Fitting a helical minibinder to Arabidopsis PAP11

The starting design is a 95-residue minibinder that rests its second and third helices against probable plastid-lipid-associated protein 11 (PAP11), a chloroplast protein from Arabidopsis thaliana.

Target sequence: CSIFANPAQRAKRKLLELISEEDRGLRTQKDPKKRDEIVNAIESMTVIGRSSITTDDSLSATWRLLWTTEKEQLFIIEKAGLFGTTAGDVLQVIDVNKRILNNVITFPPDGVFFVRSDIDIASPQRVNFRFNSAVLRGKNWELPLPPFGKGWFENVYMDGEIRVAKDIRGDYLIVDRAPYNWTESFV

Starting binder: SPETYLEQAKELLREAKELARQAVEEDRAGNYLEALLLYFQAIWKLFRALFELELALEQETDPSRREQLERLIKELEDKIREYLERARQLEEKLS

Along the binder's second helix, Phe47, Leu50 and Phe51 gather around the target's Phe75, in a helical patch whose Lys71 and Lys79 pair with binder glutamates. The third helix covers the target's Leu82 and Phe83. Binder Trp44 reaches the target's strands, and binder Leu36, Leu37, Phe40 and Glu91 surround Trp141 in a target loop. All structures here, and all verdicts on whether binding rises, falls or holds, are computed rather than measured.

The first design changes the binder's isoleucine 80 to tryptophan, a probable impairment of predicted binding. Ile80, on the third helix, lies against the target's Leu82 and Phe83. Tryptophan keeps both and reaches Lys79, but binder Phe47 loses Phe83, Glu77 loses Leu82, and Glu54 loses its salt bridge to Lys79. The large ring seems to crowd its neighbours, and isoleucine stays.

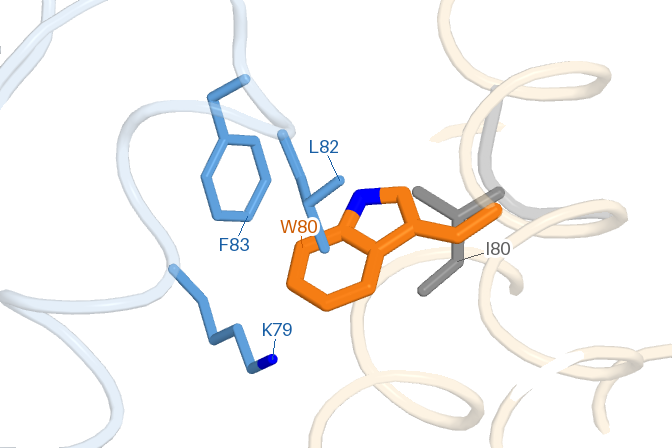
Isoleucine 80 to tryptophan, with the old side chain in gray, the new one in orange and the target's Lys79, Leu82 and Phe83 in blue. Only one of the repeated predictions is pictured each time, with dashes for its possible hydrogen bonds; only those that persist from model to model count as bonds in the text.

Assuming the binder changes glutamine 41 to tyrosine, the complex is predicted to be about as stable as before. On the second helix, Gln41 touches the target's Leu143. Tyrosine adds Leu145 and a hydrogen bond to the backbone of Pro144. Losses elsewhere may cancel this gain, including the salt bridge from binder Glu54 and the hydrogen bond from binder Arg88 to the target's Phe83 backbone. The starting design stands.

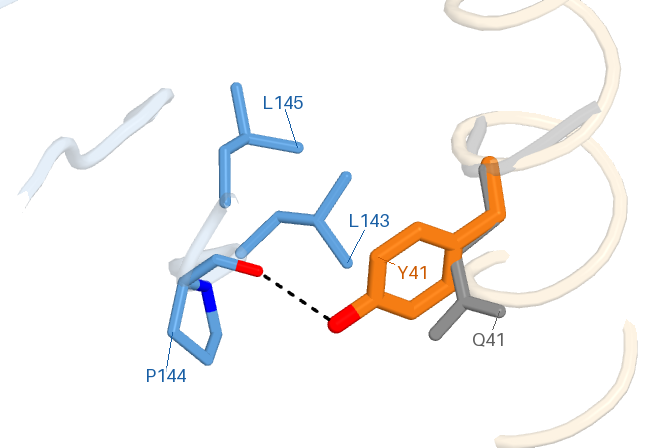
Glutamine 41 to tyrosine, beside the target's Leu143, Pro144 and Leu145.

If leucine 33 goes to glutamine and arginine 81 to tryptophan, the starting design is expected to remain slightly the better binder. Gln33 grazes the target's Trp141, where leucine had no lasting contact, and Trp81 meets Leu82 just as arginine did. The added bulk finds no new partner, while binder Ile80 slips away from Phe83. Neither substitution is kept.

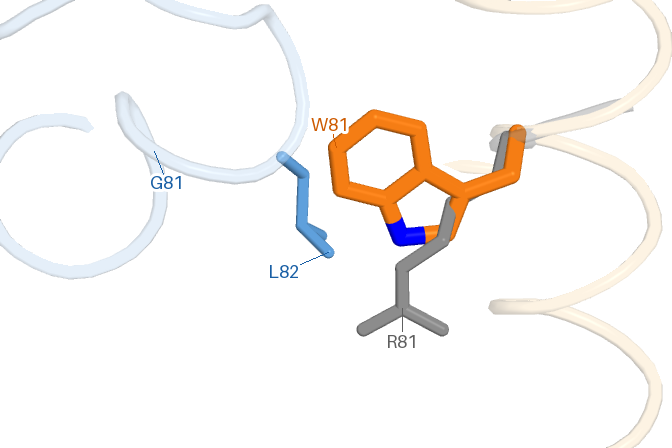
Arginine 81 to tryptophan, near the target's Gly81 and Leu82.

Leucine 33 to arginine is computed to be a probable improvement. The long polar side chain reaches from the second helix to hydrogen bond with the backbone of the target's Asn140. Binder Glu91 also engages that loop more fully, adding hydrogen bonds to Lys139 and Asn140. Exposed loop backbone offers polar partners that leucine cannot use, which may explain the gain. This becomes the best design so far.

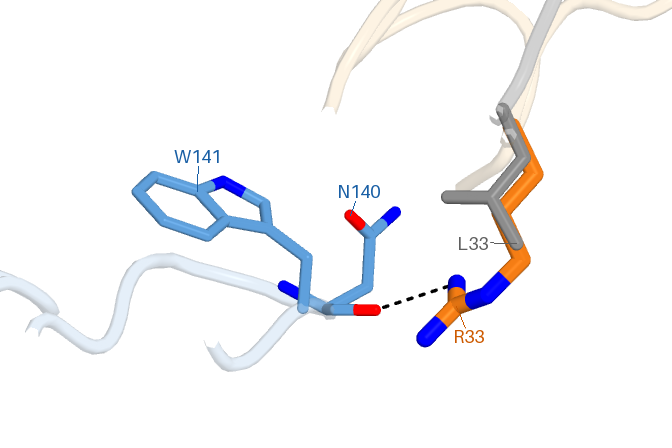
Leucine 33 to arginine, by the target's Asn140 and Trp141.

With arginine 33 changed to glutamine and phenylalanine 47 to tyrosine, the modelled complex is far less stable. Phe47 sits among the target's Phe75, Ile76, Lys79 and Phe83. Tyrosine keeps these contacts and hydrogen bonds to the backbone of Phe75 and Ile76, but burying a hydroxyl in so greasy a site may cost more than those bonds repay. The newly gained loop contacts also vanish, so the blame cannot be cleanly divided.

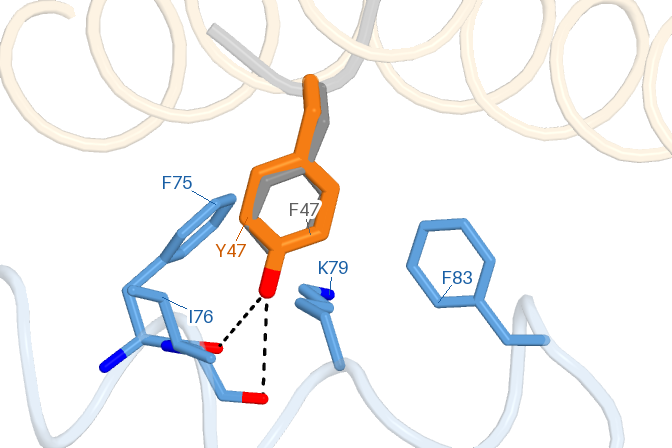
Phenylalanine 47 to tyrosine, among the target's Phe75, Ile76, Lys79 and Phe83.

If arginine 33 goes to glutamine and arginine 48 to tyrosine, the result is predicted to roughly match the best design so far. Arg48, on the second helix, has no regular partner, whereas tyrosine leans on the target's Glu72 and hydrogen bonds to it. Binder Trp44 also picks up Leu136. These gains may offset the lost bonds to the target's Asn140, but the pair is not adopted.

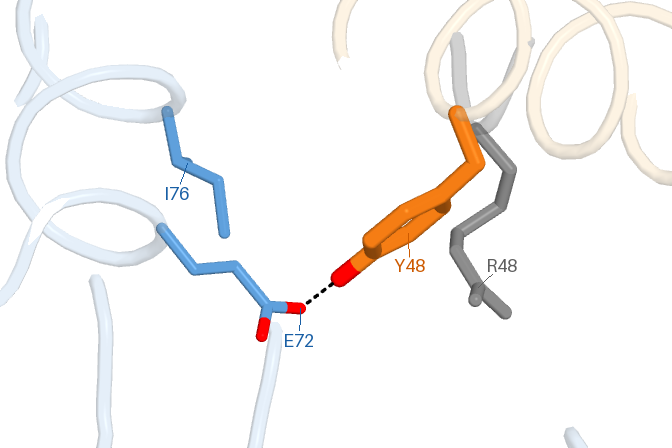
Arginine 48 to tyrosine, next to the target's Glu72 and Ile76.

Glutamine 41 to leucine with leucine 50 to lysine is predicted to be a severe impairment. The binder shifts to a different pose: position 41 leaves the target's Leu143 for Phe75, Ile76 and Lys79, and position 50 loses its hold on Phe75. Putting a charge in one hydrophobic patch while making another greasier plausibly encourages the move.

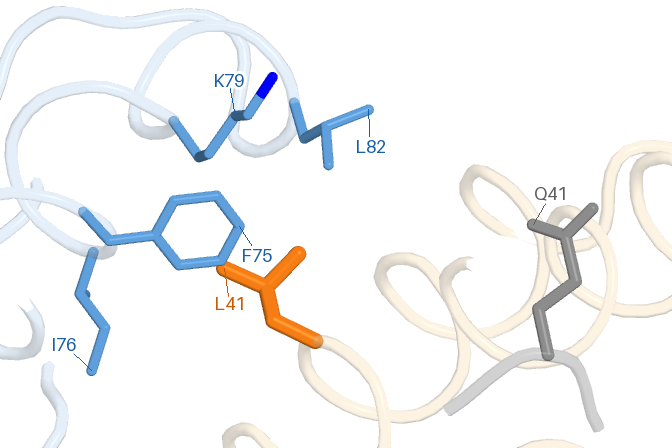
Glutamine 41 to leucine, with the old binder laid onto the new pose beside the target's Phe75, Ile76, Lys79 and Leu82.

Assuming the binder takes arginine 33 to glutamine and arginine 48 to methionine, computed stability is about unchanged. Methionine engages the target no more than Arg48 did, and Gln33 trades the bond to the target's Asn140 for a faint touch on Trp141. That bond therefore looks dispensable, which points to Tyr47 as the likelier cause of the earlier large drop. Arg33 stays for now.

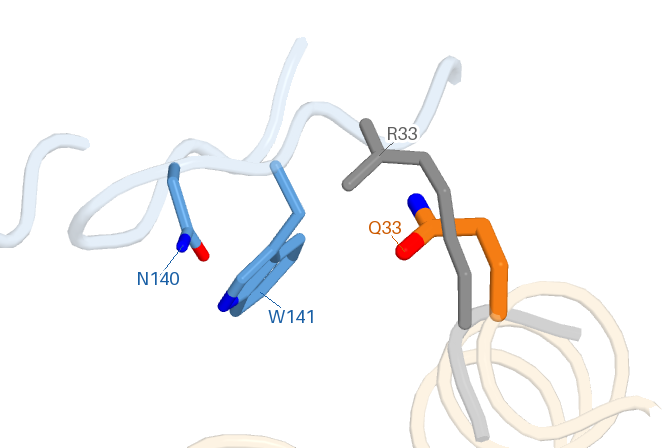
Arginine 33 to glutamine, near the target's Asn140 and Trp141.

If glutamate 54 goes to isoleucine and glutamate 91 to threonine, predicted binding is about level with the best design so far. Ile54 keeps the target's Phe75 but cannot pair with Lys79, and the short Thr91 lets go of the loop. Binder Leu36, Leu37 and Gln41 lose contacts too, while Phe40 gains Leu143 and Leu50 gains Lys79. The contacts do not readily explain why this costs so little. Both glutamates stay.

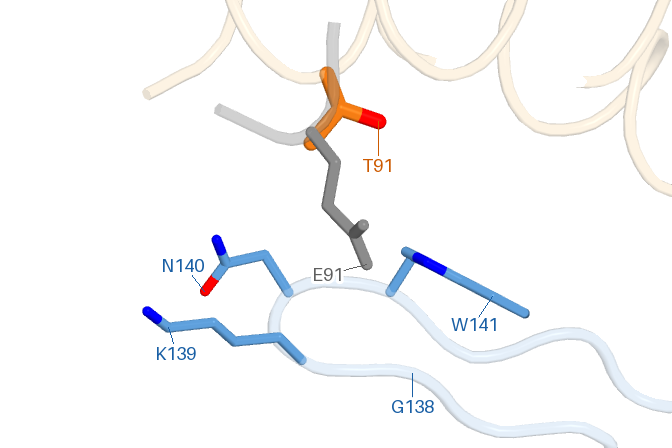
Glutamate 91 to threonine, facing the target's Gly138, Lys139, Asn140 and Trp141.

Arginine 33 to glutamine with phenylalanine 40 to leucine comes out as a slight predicted improvement. Leu40 touches the target's Trp141 as phenylalanine did, while Gln33 has no settled partner. Binder Leu37 loses Trp141 and Glu91 loses Lys139, so the contacts offer no clear reason for the small gain. Both substitutions carry forward.

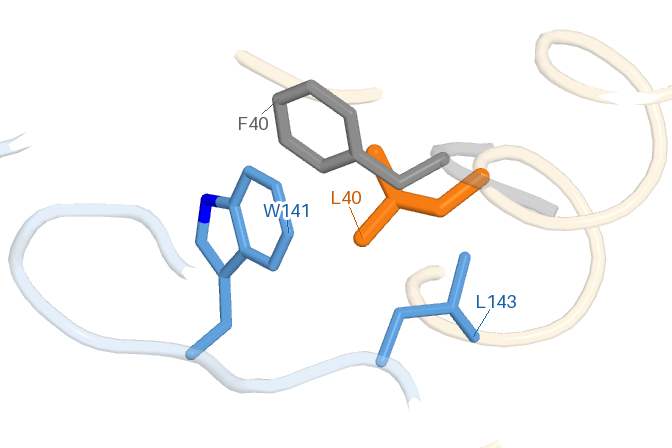
Phenylalanine 40 to leucine, beside the target's Trp141 and Leu143.

With leucine 40 returned to phenylalanine and glutamate 91 changed to tyrosine, the complex is expected to be less stable. Either residue at position 40 meets the target's Trp141. Glu91, on the third helix, lies against that tryptophan and hydrogen bonds to it, whereas tyrosine turns to Asn140. This may be a poor trade, though the reversion at position 40 could contribute.

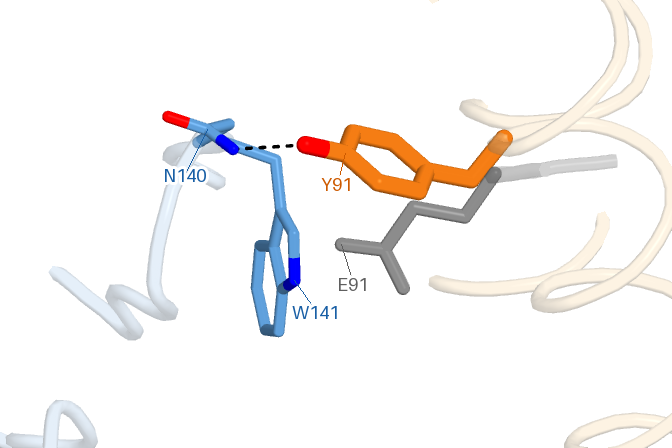
Glutamate 91 to tyrosine, by the target's Asn140 and Trp141.

If leucine 40 goes to phenylalanine and glutamate 54 to leucine, the best design so far remains the better predicted binder. Leu54 still touches the target's Phe75, but the salt bridge to Lys79 is gone, and binder Ile80 loses Phe83. The design with Ile54 gave up the same bridge without an overall penalty, so lost charge is unlikely to be the whole story.

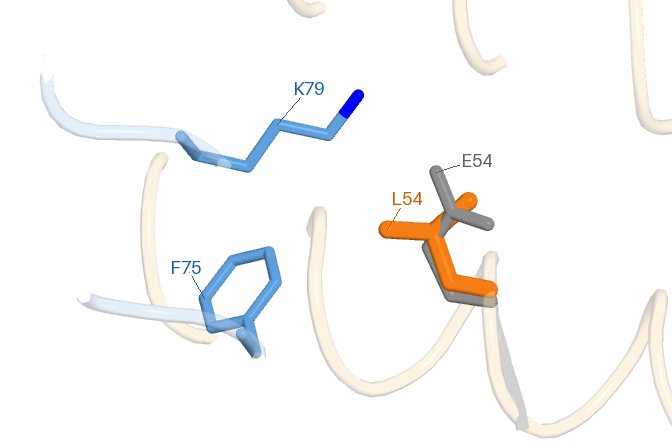
Glutamate 54 to leucine, next to the target's Phe75 and Lys79.

Leucine 40 to phenylalanine with arginine 48 to tryptophan is a probable improvement in modelled binding. Where arginine was idle, tryptophan lies across the target's Glu72 and Ile76, extending the aromatic patch formed by binder Phe47 and Phe51. Phe40 keeps the target's Trp141 and Leu37 regains it, although binder Glu54 now sits near the like-charged target Glu78. Since the return to Phe40 also featured in the two preceding setbacks, Trp48 is the likelier source of the gain. Both are kept.

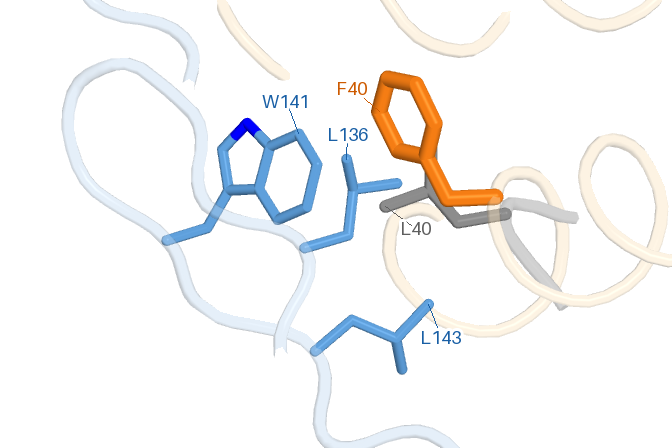
Leucine 40 to phenylalanine, among the target's Leu136, Trp141 and Leu143.

Assuming the binder takes tryptophan 48 to arginine and leucine 55 to tryptophan, the complex is predicted to be far less stable. Position 48 gives up the target's Glu72 and Ile76. Trp55 presses against the target's Lys71, which leucine only brushed, and binder Glu58 loses its salt bridge to that lysine. The new ring may disrupt this pairing, compounding the loss of Trp48.

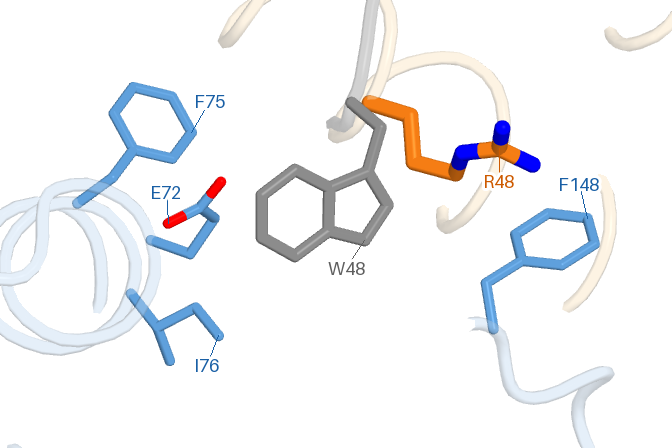
Tryptophan 48 to arginine, with the target's Glu72, Phe75, Ile76 and Phe148.

If leucine 37 goes to tyrosine and tryptophan 48 to arginine, the best design so far is expected to keep its lead. Position 37 moves from the target's Trp141 to Leu143 and Pro144, while binder Leu36 loses Trp141 and Gln41 loses Leu143. With the Trp48 contacts gone as well, the tyrosine's own effect is uncertain.

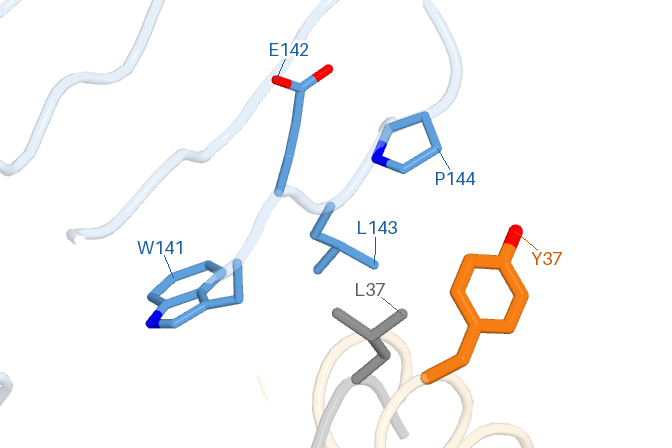
Leucine 37 to tyrosine, along the target's Trp141, Glu142, Leu143 and Pro144.

Tryptophan 48 to arginine with glutamate 54 to glutamine is computed to be a probable impairment. Neutral glutamine keeps the target's Phe75 and avoids repulsion from Glu78, but forfeits the salt bridge to Lys79. Arg48 again fails to engage, which could account for much of the decline.

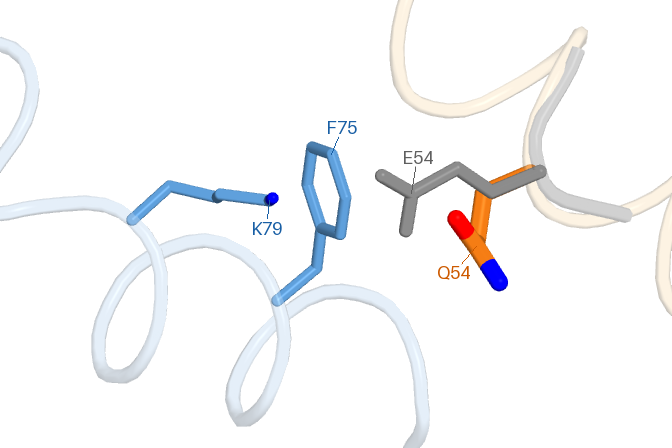
Glutamate 54 to glutamine, beside the target's Phe75 and Lys79.

With leucine 84 changed to methionine, the modelled complex is slightly more stable. Both side chains reach from the third helix to the target's Phe83, and binder Ile80 now loses touch with that ring. Flexible methionine may fit the aromatic surface a little better, though no new partner appears. This becomes the best design so far.

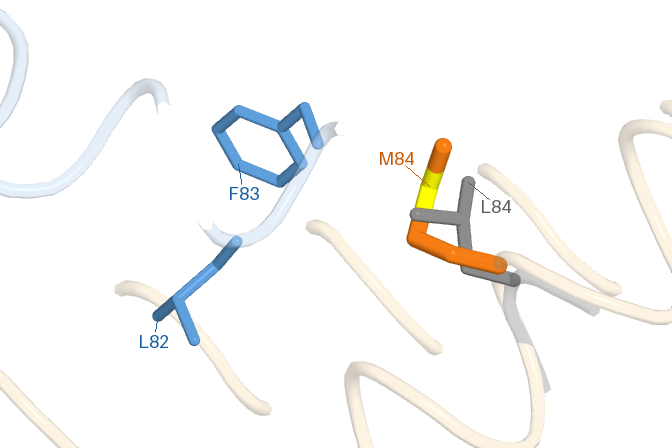
Leucine 84 to methionine, by the target's Leu82 and Phe83.

If lysine 45 goes to glutamine, tryptophan 48 to arginine and methionine 84 to leucine, the best design so far is predicted to remain the better binder. Position 45 has no lasting target contact either way, and Leu84 still meets Phe83. Binder Ile80 regains Phe83 and Leu37 picks up Leu143, but these apparently cannot make up for removing Trp48 and Met84.

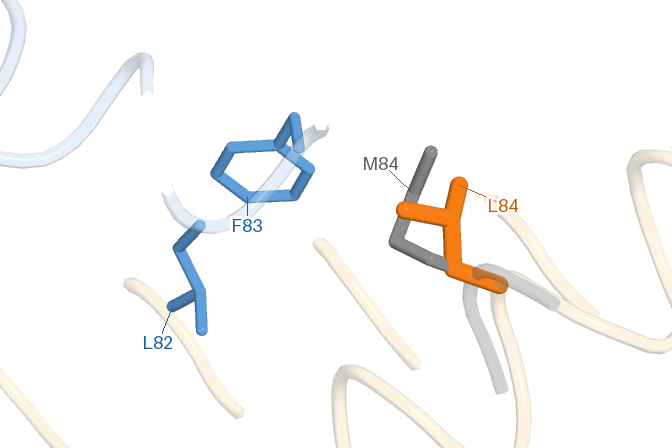
Methionine 84 to leucine, near the target's Leu82 and Phe83.

The best design overall carries leucine 33 to glutamine, arginine 48 to tryptophan and leucine 84 to methionine. It is predicted to bind far better than the start, and its interface is modelled with confidence.

Final binder: SPETYLEQAKELLREAKELARQAVEEDRAGNYQEALLLYFQAIWKLFWALFELELALEQETDPSRREQLERLIKELEDKIREYMERARQLEEKLS

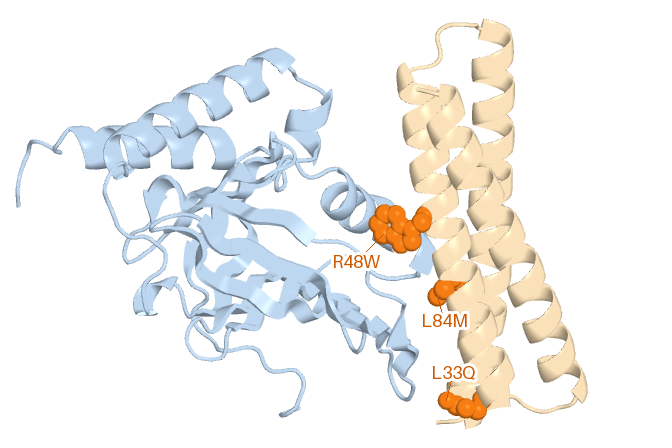
The whole final complex, with the target in pale blue, the binder in pale orange and the side chains that differ from the start as orange spheres.

Against PAP11, the predictions favor a broad hydrophobic face with polar edges. Binder Phe47, Trp48, Leu50 and Phe51 cover the target helix around Phe75 and Ile76, and Trp44 holds the strands. Tryptophan looks best at position 48, since every design that removes it fares worse, though always alongside other substitutions. The target's Leu82 and Phe83 suit medium-sized nonpolar partners such as Ile43, Ile80 and Met84. Its Trp141 takes leucines at binder positions 36 and 37, phenylalanine or leucine at 40, and a hydrogen bond from Glu91. Binder glutamates 54, 58 and 77 complement the target's lysines, although 54 and 91 can be replaced together at little predicted cost. Position 33 accommodates a polar residue, arginine or glutamine.

The predictions argue against tryptophan at binder position 80 and, less directly because they come from paired substitutions, against a hydroxyl at 47, a lysine at 50 or a bulky ring at 55. Extra size appears most useful where an idle side chain can reach more of the target while leaving its neighbours' contacts in place.